Mutating a nanobody against a DUF2442 domain protein

The surface this nanobody covers, on a DUF2442 domain-containing protein from Hyphomicrobiales, includes a glycine-rich loop between two helical segments and a nearby acidic loop that leads into a strand. All structures and binding changes described here come from a computational model that scores predicted interfaces, and none has been measured.

Target sequence: MTEGLRIASADVVRHGVLQVRWADGTSGLVDLKGIIARGGVFAFLSRETAFAKVSVSADGRGVQWTDPDGDIISIASDALAARLNVVTDLAA

Starting nanobody: QVQLQESGGGLVQAGGSLRLSCAASGYISGILSMGWYRQAPGKEREFVAAIYRKGRTEYADSVKGRFTISRDNAKNTVYLQMNSLKPEDTAVYYCAADVSSSVDVMYWGQGTQVTVSS

Predicted structure:
């Protein structure tokens, strides 16, 4: 219920999976492979080198990438939290 | 609110061609990409092609060289030209529009059946 629970850090574990840490100490793995497979604005993240360039937004409200057109594509903190520790790939 | 209306599906022999159309209406100024997905019986929906706001296109490997996506901005309509059709292209084809970077907002058409006979 905090203001979009602030993200302190996000690191790539492997293609499609981030280690996310929130300001309140909450942390874990967030599996984004389903979002990448959804396509649309996220389709460019099917390239591992593109996915690797994730950053946390300045206000901590999400993670973001720059797409091939130079547009900022983001996933909000709440959407990441909803996917916390739900990893479908056991080969980690 | 975005509404998508597909047309152009049908039955065609292998090696033939079809052109699908998808007209967008409603809040179209927010559309970031439009594209086509398909779903064959018993399979998951798969990406086919997309065109982005600035004109960049993307294709699934299985359709590269055979399918071409294009856009008429004046009509807010996206087309999928499907050439050299194969029986494995048989599916319901869905138009989709992505109106934000949020994972919660994607609009879908009702789908149009494409059947490719051998």
């Amino acid at each position: 219920m905090t203001e979009g629970l602030r993200i302190a850090s996000a690191d790539v574990v492997r293609h499609g999976v981030l280690q996310v840490r929130w300001a309140d100490g909450t942390s874990g793995l967030v599996d984004l492979k389903g979002i990448i497979a959804r396509g649309g604005v996220f389709a460019f993240l099917s390239r591992e080198t593109a996915f690797a360039k994730v950053s946390v937004s300045a206000d901590g409200r999400g993670v973001q990438w720059t797409d091939p057109d130079g547009d900022i594509i983001s996933i909000a903190s709440d959407a990441l939290a909803a996917r916390l520790n739900v990893v479908t790939d056991l080969a980690a | 609110q975005v509404q998508l209306q597909e047309s152009g599906g049908g039955l065609v022999q292998a090696g033939g061609s079809l052109r699908l159309s998808c007209a967008a209406s409603g809040y179209i100024s927010g559309i970031l990409s439009m594209g086509w997905y398909r779903q064959a019986p018993g399979k998951e929906r798969e990406f086919v092609a997309a065109i982005y706001r600035k004109g960049r296109t993307e294709y699934a490997d299985s359709v590269k060289g055979r399918f071409t996506i294009s856009r008429d901005n004046a009509k807010n309509t996206v087309y999928l030209q499907m050439n050299s059709l194969k029986p494995e292209d048989t599916a319901v084809y869905y138009c989709a529009a992505d109106v934000s970077s949020s994972v919660d907002v994607m609009y879908w058409g009702q789908g149009t059946q494409v059947t490719v006979s051998s």

Numbering is sequential along each chain and follows no antibody scheme. At the start, the binder's CDR2 faces the target's Asp67, Asp69 and Asp71 with three basic side chains, while CDR1, CDR3 and framework Tyr37 gather around target residues Arg38 to Phe42. Each trial mutates the best design so far, called the template, and is compared with it. Mutated residues always belong to the binder, and the residues they touch to the target.

Trial 1 puts tyrosine in place of Leu32, a CDR1 residue that rests against the target's Val41. The variant ranks lower. It has no reliable predicted placement on the target, perhaps because a rigid ring fits beside Val41 less easily than leucine does.

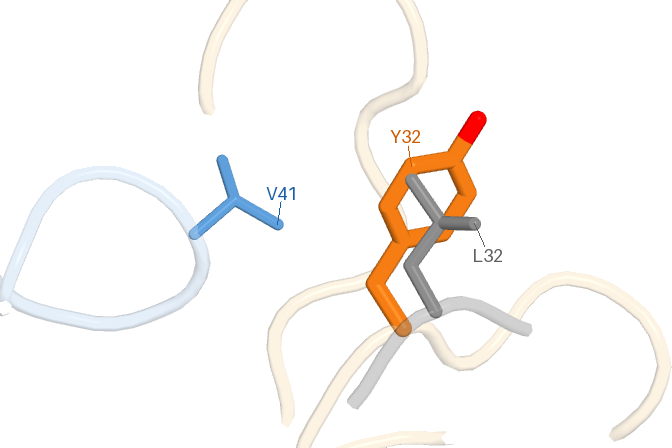
Tyrosine in place of Leu32 near target Val41, with the old side chain gray, the new one orange and the target blue. Here and below, any dashes link polar atoms that lie close in one sampled model; the text goes by what most predictions agree on, which may be fewer bonds.

Trial 2 tries isoleucine in place of Val103 in CDR3, where valine lies against the target's helical Ile35 and Phe42. The two designs rank about level, and the template stays. Isoleucine keeps both contacts, reaches Ile75 and Ala79, and hydrogen bonds through its backbone to Arg38. The binder's Tyr37, however, loses its bond to the Gly40 backbone, which may offset those gains.

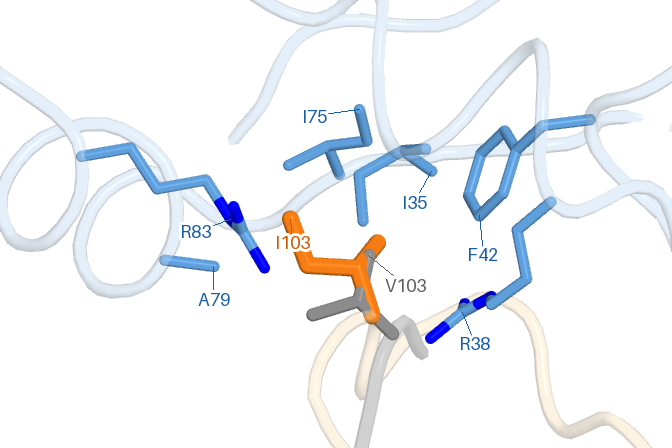
Isoleucine in place of Val103, among target Ile35, Arg38, Phe42, Ile75 and Ala79.

Trial 3 combines isoleucine in place of Leu32, serine in place of Asp98 and glycine in place of Ser102. Leu32 touches the target's Val41, and Ser102 only grazes Arg38. Asp98, in CDR3, forms a salt bridge with Arg38, leans on Val41 and hydrogen bonds to its backbone. The result is a poorer predicted binder, with no dependable binding geometry. Losing the aspartate's charge is a plausible cause, but the three mutations cannot be separated.

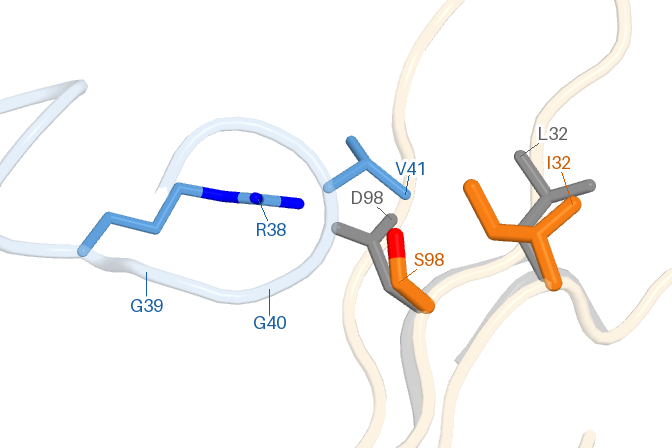
Serine in place of Asp98 and isoleucine in place of Leu32, overlaid on the template's pose beside target Arg38 to Val41.

Trial 4 places arginine in place of Ser102, the CDR3 residue at the fringe of the target's Arg38. This variant is superior by the score and becomes the template. The arginine itself finds no lasting partner, so its contacts do not explain the gain. Nearby, the backbone of binder Asp104 gains a hydrogen bond to Arg38 and Val103 leaves Ile35, suggesting an indirect effect on the loop's shape.

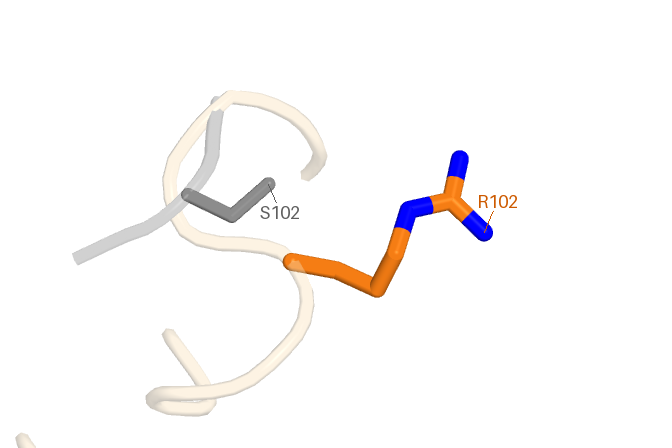
Arginine in place of Ser102, with no target residue near enough to be drawn.

Trial 5 brings tyrosine in place of Leu32, lysine in place of Arg53 and leucine in place of Val103. In the template, Leu32 meets Val41, Arg53 of CDR2 pairs with Asp71, and Val103 touches Phe42 while its backbone bonds to Arg38. The calculation disfavors the combination. Tyr32 now spans Val41, Asp71 and Ile73, and Leu103 adds Val41 and Ile73, but Lys53 holds on to nothing consistently. The extra packing may not repay the lost salt bridge.

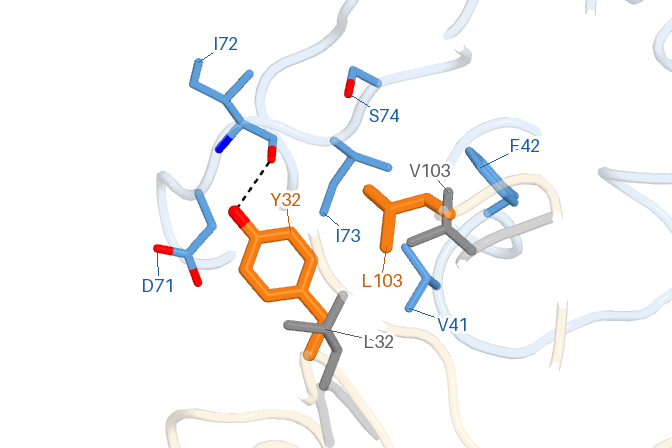
Leucine in place of Val103 and tyrosine in place of Leu32, with target Val41, Phe42, Asp71 and Ile73.

Trial 6 has alanine in place of Ser33, a CDR1 residue that lightly brushes the target's Gly40 and Val41. The mutation is expected to reduce affinity. Alanine retains only a faint contact with Val41, and the hydroxyl may simply suit the exposed backbone of this loop better than a methyl group does.

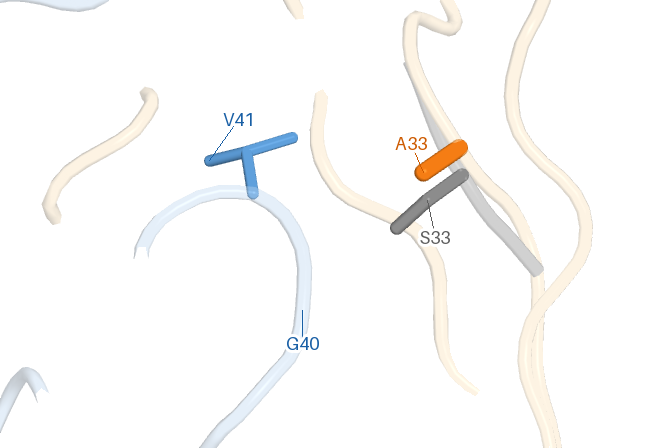
Alanine in place of Ser33, beside target Gly40 and Val41.

Trial 7 introduces arginine in place of Ser33, leucine in place of Asp98 and serine in place of Asp104. Ser33 skirts the target's Gly40 and Val41, Asp98 holds Arg38 and Val41, and Asp104 bonds to Arg38 through its backbone. The variant ranks far lower and cannot be placed with confidence. Removing two acids and adding a base near a target arginine is probably unfavorable electrostatically.

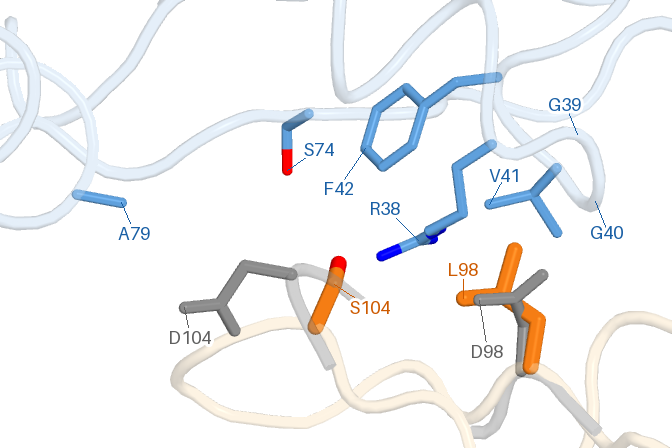
Serine in place of Asp104 and leucine in place of Asp98, overlaid on the template's pose near target Arg38, Val41 and Phe42.

Trial 8 uses phenylalanine in place of Leu32, glycine in place of Asp98 and valine in place of Asp104, three residues that between them engage the target's Val41 and Arg38. It is far inferior by the score, and no convincing complex emerges. Glycine cannot supply the salt bridge to Arg38, though the other two mutations may share the blame.

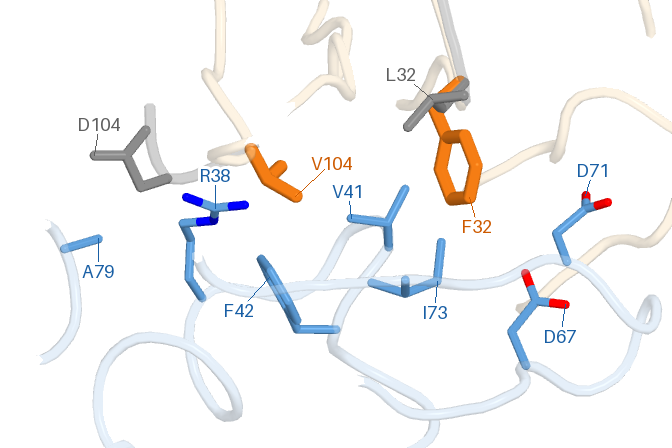
Valine in place of Asp104 and phenylalanine in place of Leu32, overlaid on the template's pose near target Arg38, Val41 and Ile73.

Trial 9 tests phenylalanine in place of Leu32 alone, at the contact with the target's Val41. This is a much poorer predicted binder, again with an uncertain placement. The ring is therefore costly even with both aspartates present, and as with tyrosine, its shape or bulk is the likely reason.

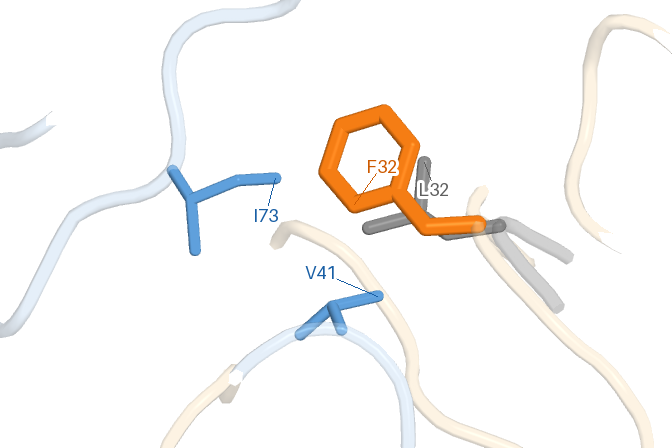
Phenylalanine in place of Leu32, with target Val41 and Ile73.

Trial 10 puts asparagine in place of Lys54, which lies along the target's Asp69 and forms a salt bridge with Asp71. The calculation strongly disfavors it, and the binding geometry is left unresolved. A shorter, neutral side chain cannot make that ion pair, which this template appears to rely on to hold CDR2 at the acidic loop.

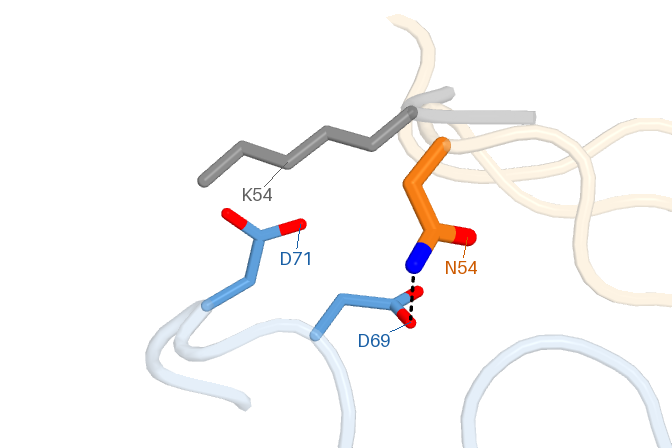
Asparagine in place of Lys54, with target Asp69 and Asp71.

Trial 11 tries threonine in place of Tyr52, a CDR2 residue that covers the target's Gly40 and hydrogen bonds to its backbone. The variant is inferior by the score. Threonine bonds to Asp69 instead, and the nanobody shifts, bringing its framework Tyr37 and Phe47 against the target's Arg38 and Ala43, respectively. Binder Arg53 loses its salt bridge to Asp71, binder Asp104 loses its bond to Arg38, and binder Arg56 ends up close to the target's Arg47. Those losses and the meeting of two positive charges probably outweigh the new packing.

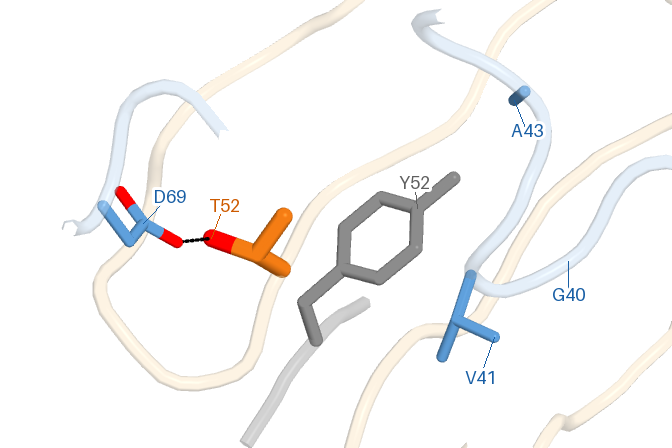
Threonine in place of Tyr52, with target Gly40, Val41, Ala43 and Asp69.

Trial 12 changes a stretch of CDR3, with glutamine in place of Asp104, aspartate in place of Val105 and lysine in place of Met106. All three border the target's Arg38: Asp104 through a backbone hydrogen bond, Val105 marginally and Met106 by packing. A large reduction in affinity is predicted, and no trustworthy pose results. A lysine next to Arg38 could repel it, although that mutation is not isolated here.

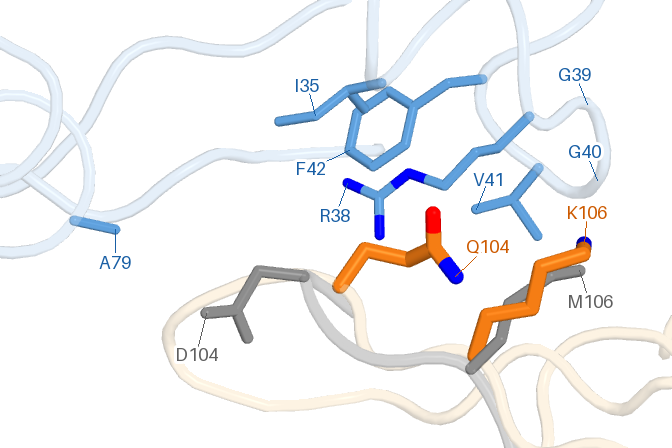
Glutamine in place of Asp104 and lysine in place of Met106, near target Ile35, Arg38 and Phe42.

Trial 13 has only tyrosine in place of Met106, which lies against the target's Arg38. It ranks lower, and its position on the target is uncertain. Flexible methionine may follow the arginine side chain more closely than a stiff ring can.

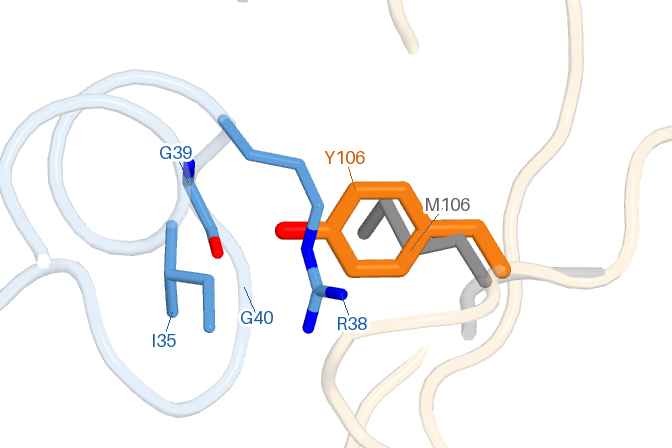
Tyrosine in place of Met106, overlaid on the template's pose beside target Ile35, Arg38, Gly39 and Gly40.

Trial 14 combines tryptophan in place of Ser33, methionine in place of Arg56 and glutamate in place of Asp98. Ser33 sits at the edge of Gly40 and Val41, Arg56 touches Pro68 and pairs with Asp69, and Asp98 links Arg38 and Val41. The variant is strongly disfavored by the calculation, with no well-defined complex. Tryptophan may crowd the loop, glutamate may be too long for the aspartate's bonds, and methionine gives up a salt bridge.

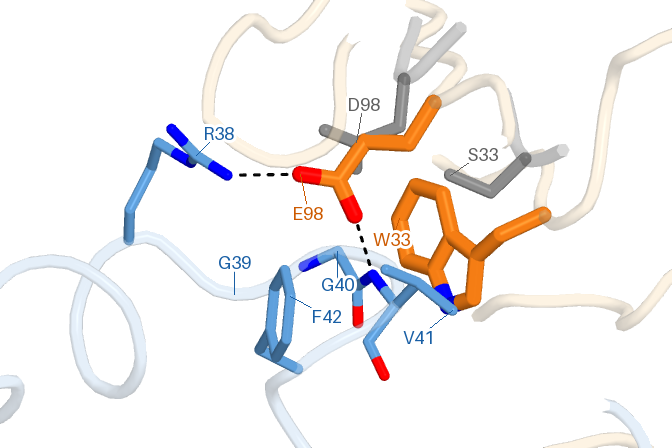
Glutamate in place of Asp98 and tryptophan in place of Ser33, along target Arg38 to Phe42.

Trial 15 takes phenylalanine in place of Tyr52, lysine in place of Arg56 and asparagine in place of Asp98. The old residues make a hydrogen bond to the target's Gly40 backbone and salt bridges to Asp69 and Arg38, respectively. This design ranks much lower and lacks a credible placement. Although the shapes change little, the hydroxyl at 52 and the charge at 98 disappear together, and either could matter.

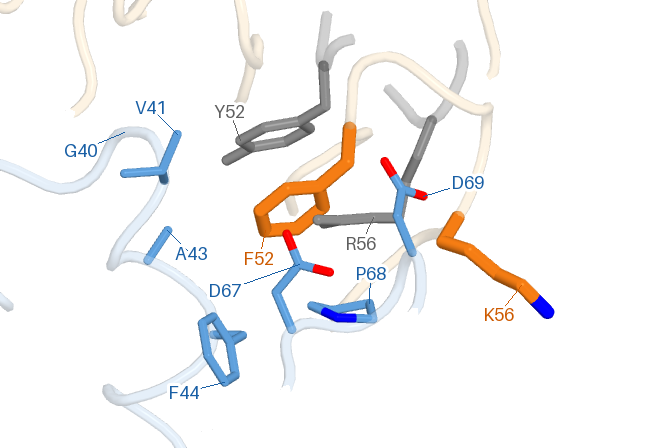
Phenylalanine in place of Tyr52 and lysine in place of Arg56, with target Gly40, Asp67, Pro68 and Asp69.

Trial 16 brings serine in place of Tyr52, tyrosine in place of Arg56 and leucine in place of Val103. Tyr52 sits on the target's Gly40, Arg56 on Pro68 and Asp69, and Val103 on Phe42 with a backbone bond to Arg38. The variant is far superior by the score and becomes the template. Ser52 hydrogen bonds to Asp69, Tyr56 lies against Pro68 and the target's Arg47 and hydrogen bonds to the latter, and Leu103 contacts Ile35, Arg38 and Phe42.

The nanobody also shifts. Its Ser33 settles onto Gly40 and Val41 and its Phe47 onto Gly39, while its Lys54 gives up the salt bridge to Asp71. As in trial 11, a small hydroxyl residue at 52 reaches Asp69 and position 56 approaches Arg47, but now a neutral ring arrives there instead of a like charge. That is an attractive explanation, though no single mutation can take the credit.

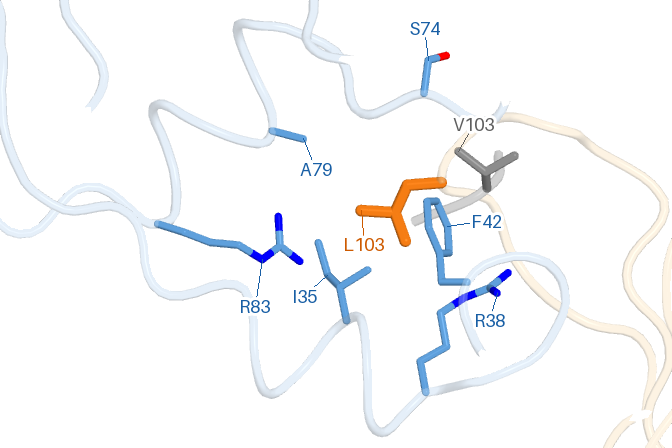
Leucine in place of Val103, among target Ile35, Arg38, Phe42 and Ala79.

Trial 17 introduces phenylalanine in place of Leu32, isoleucine in place of Ser52 and leucine in place of Tyr56. Leu32 touches the target's Val41, Ser52 bonds to Asp69, and Tyr56 engages Arg47 and Pro68. The outcome is a poorer predicted binder. Phe32 reaches Val41, Asp71 and Ile73, Ile52 meets Val41, and Leu56 lies along Asp67 to Asp69, while binder Lys54 regains Asp71. These gains apparently fail to replace the lost side-chain hydrogen bonds at 52 and 56, the packing of binder Ser33 and the backbone bond from binder Arg53 to Asp69.

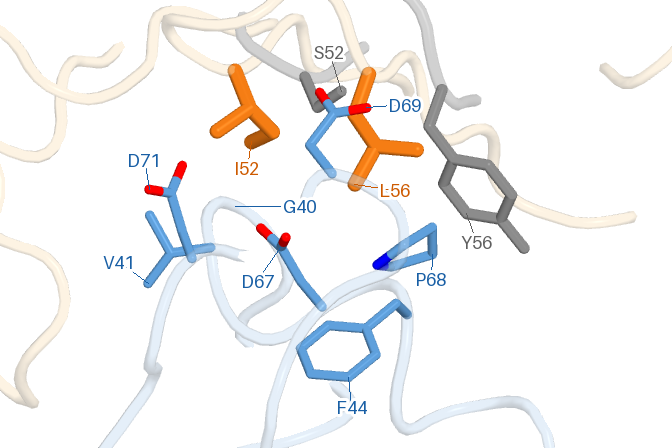
Leucine in place of Tyr56 and isoleucine in place of Ser52, with target Val41, Asp67, Pro68 and Asp69.

Trial 18 isolates leucine in place of Tyr56, the partner of the target's Arg47 and Pro68. It is expected to reduce affinity greatly. Leucine makes only glancing contact with Pro68 and Asp69, and the nanobody moves, so that CDR3 picks up Ile73 and Ala79 while Leu32 and Ser33 lose their packing on the glycine-rich loop. The tyrosine thus seems to steady the whole orientation, which a purely aliphatic side chain fails to do here.

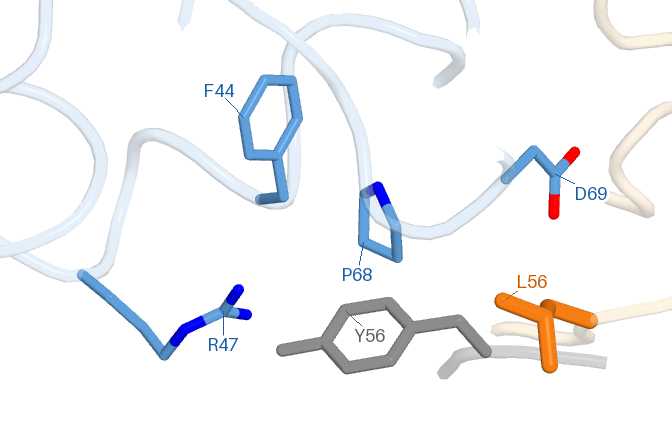
Leucine in place of Tyr56, with target Phe44, Arg47, Pro68 and Asp69.

Trial 19 puts tyrosine in place of Arg53, leucine in place of Glu58 and aspartate in place of Met106. Arg53 pairs with Asp71 and bonds through its backbone to Asp69, and Met106 rests on Arg38. Glu58, in CDR2, lies against the target's Ala43, Phe44 and Arg47, with a hydrogen bond to Ser46 and a salt bridge to Arg47. The variant ranks far lower and has no secure pose. Removing two salt bridges at once is a likely cause, though the individual costs are unknown.

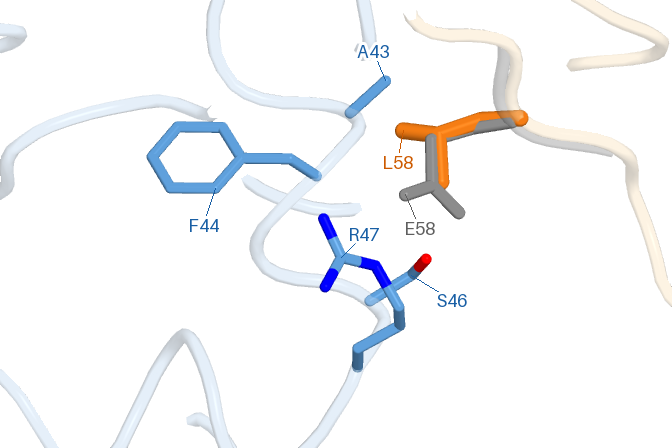
Leucine in place of Glu58, overlaid on the template's pose beside target Ala43, Phe44, Ser46 and Arg47.

The best design overall is the one from trial 16, a far better predicted binder than the starting nanobody, with a confidently modelled interface. It carries serine in place of Tyr52, tyrosine in place of Arg56, arginine in place of Ser102 and leucine in place of Val103.

Final nanobody: QVQLQESGGGLVQAGGSLRLSCAASGYISGILSMGWYRQAPGKEREFVAAISRKGYTEYADSVKGRFTISRDNAKNTVYLQMNSLKPEDTAVYYCAADVSSRLDVMYWGQGTQVTVSS

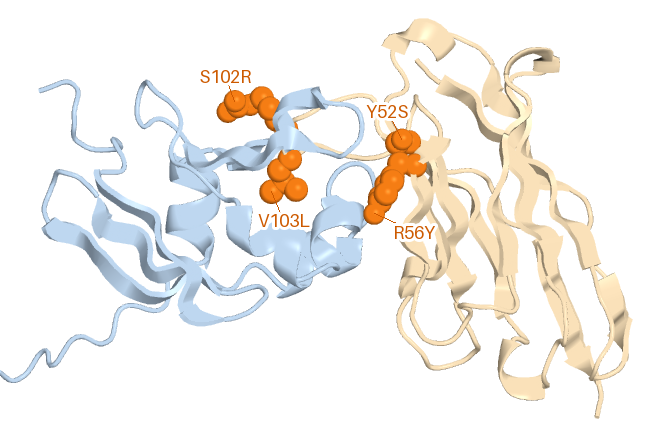
The whole final complex, with the target pale blue, the binder pale orange and the side chains that differ from the start as orange spheres.

The predictions favor a binder that surrounds the target's Arg38 and satisfies the backbone of the loop after it. In this nanobody, that means a short acid at 98, a flexible methionine at 106, framework Tyr37 and a backbone hydrogen bond from 104, with leucine at 32 and serine at 33 against the target's Val41. Position 103 suits an aliphatic side chain facing Ile35 and Phe42. Arginine at 102 is also favored, without a direct contact to explain it.

In CDR2, the favored arrangement pairs a small hydroxyl residue at 52, bonded to the target's Asp69, with tyrosine at 56 against Arg47 and Pro68. The binder's Arg53 and Lys54 face the acidic loop, and its Glu58 complements the target's Arg47. The calculations argue against aromatic rings at 32, tyrosine at 106, leucine at 56, asparagine at 54 and a positive charge close to Arg47. Every variant that replaces Asp98 also ranks lower, although always in company with other mutations. Added packing is not enough to raise predicted affinity in these trials when it comes at the expense of the polar contacts that appear to orient the binder.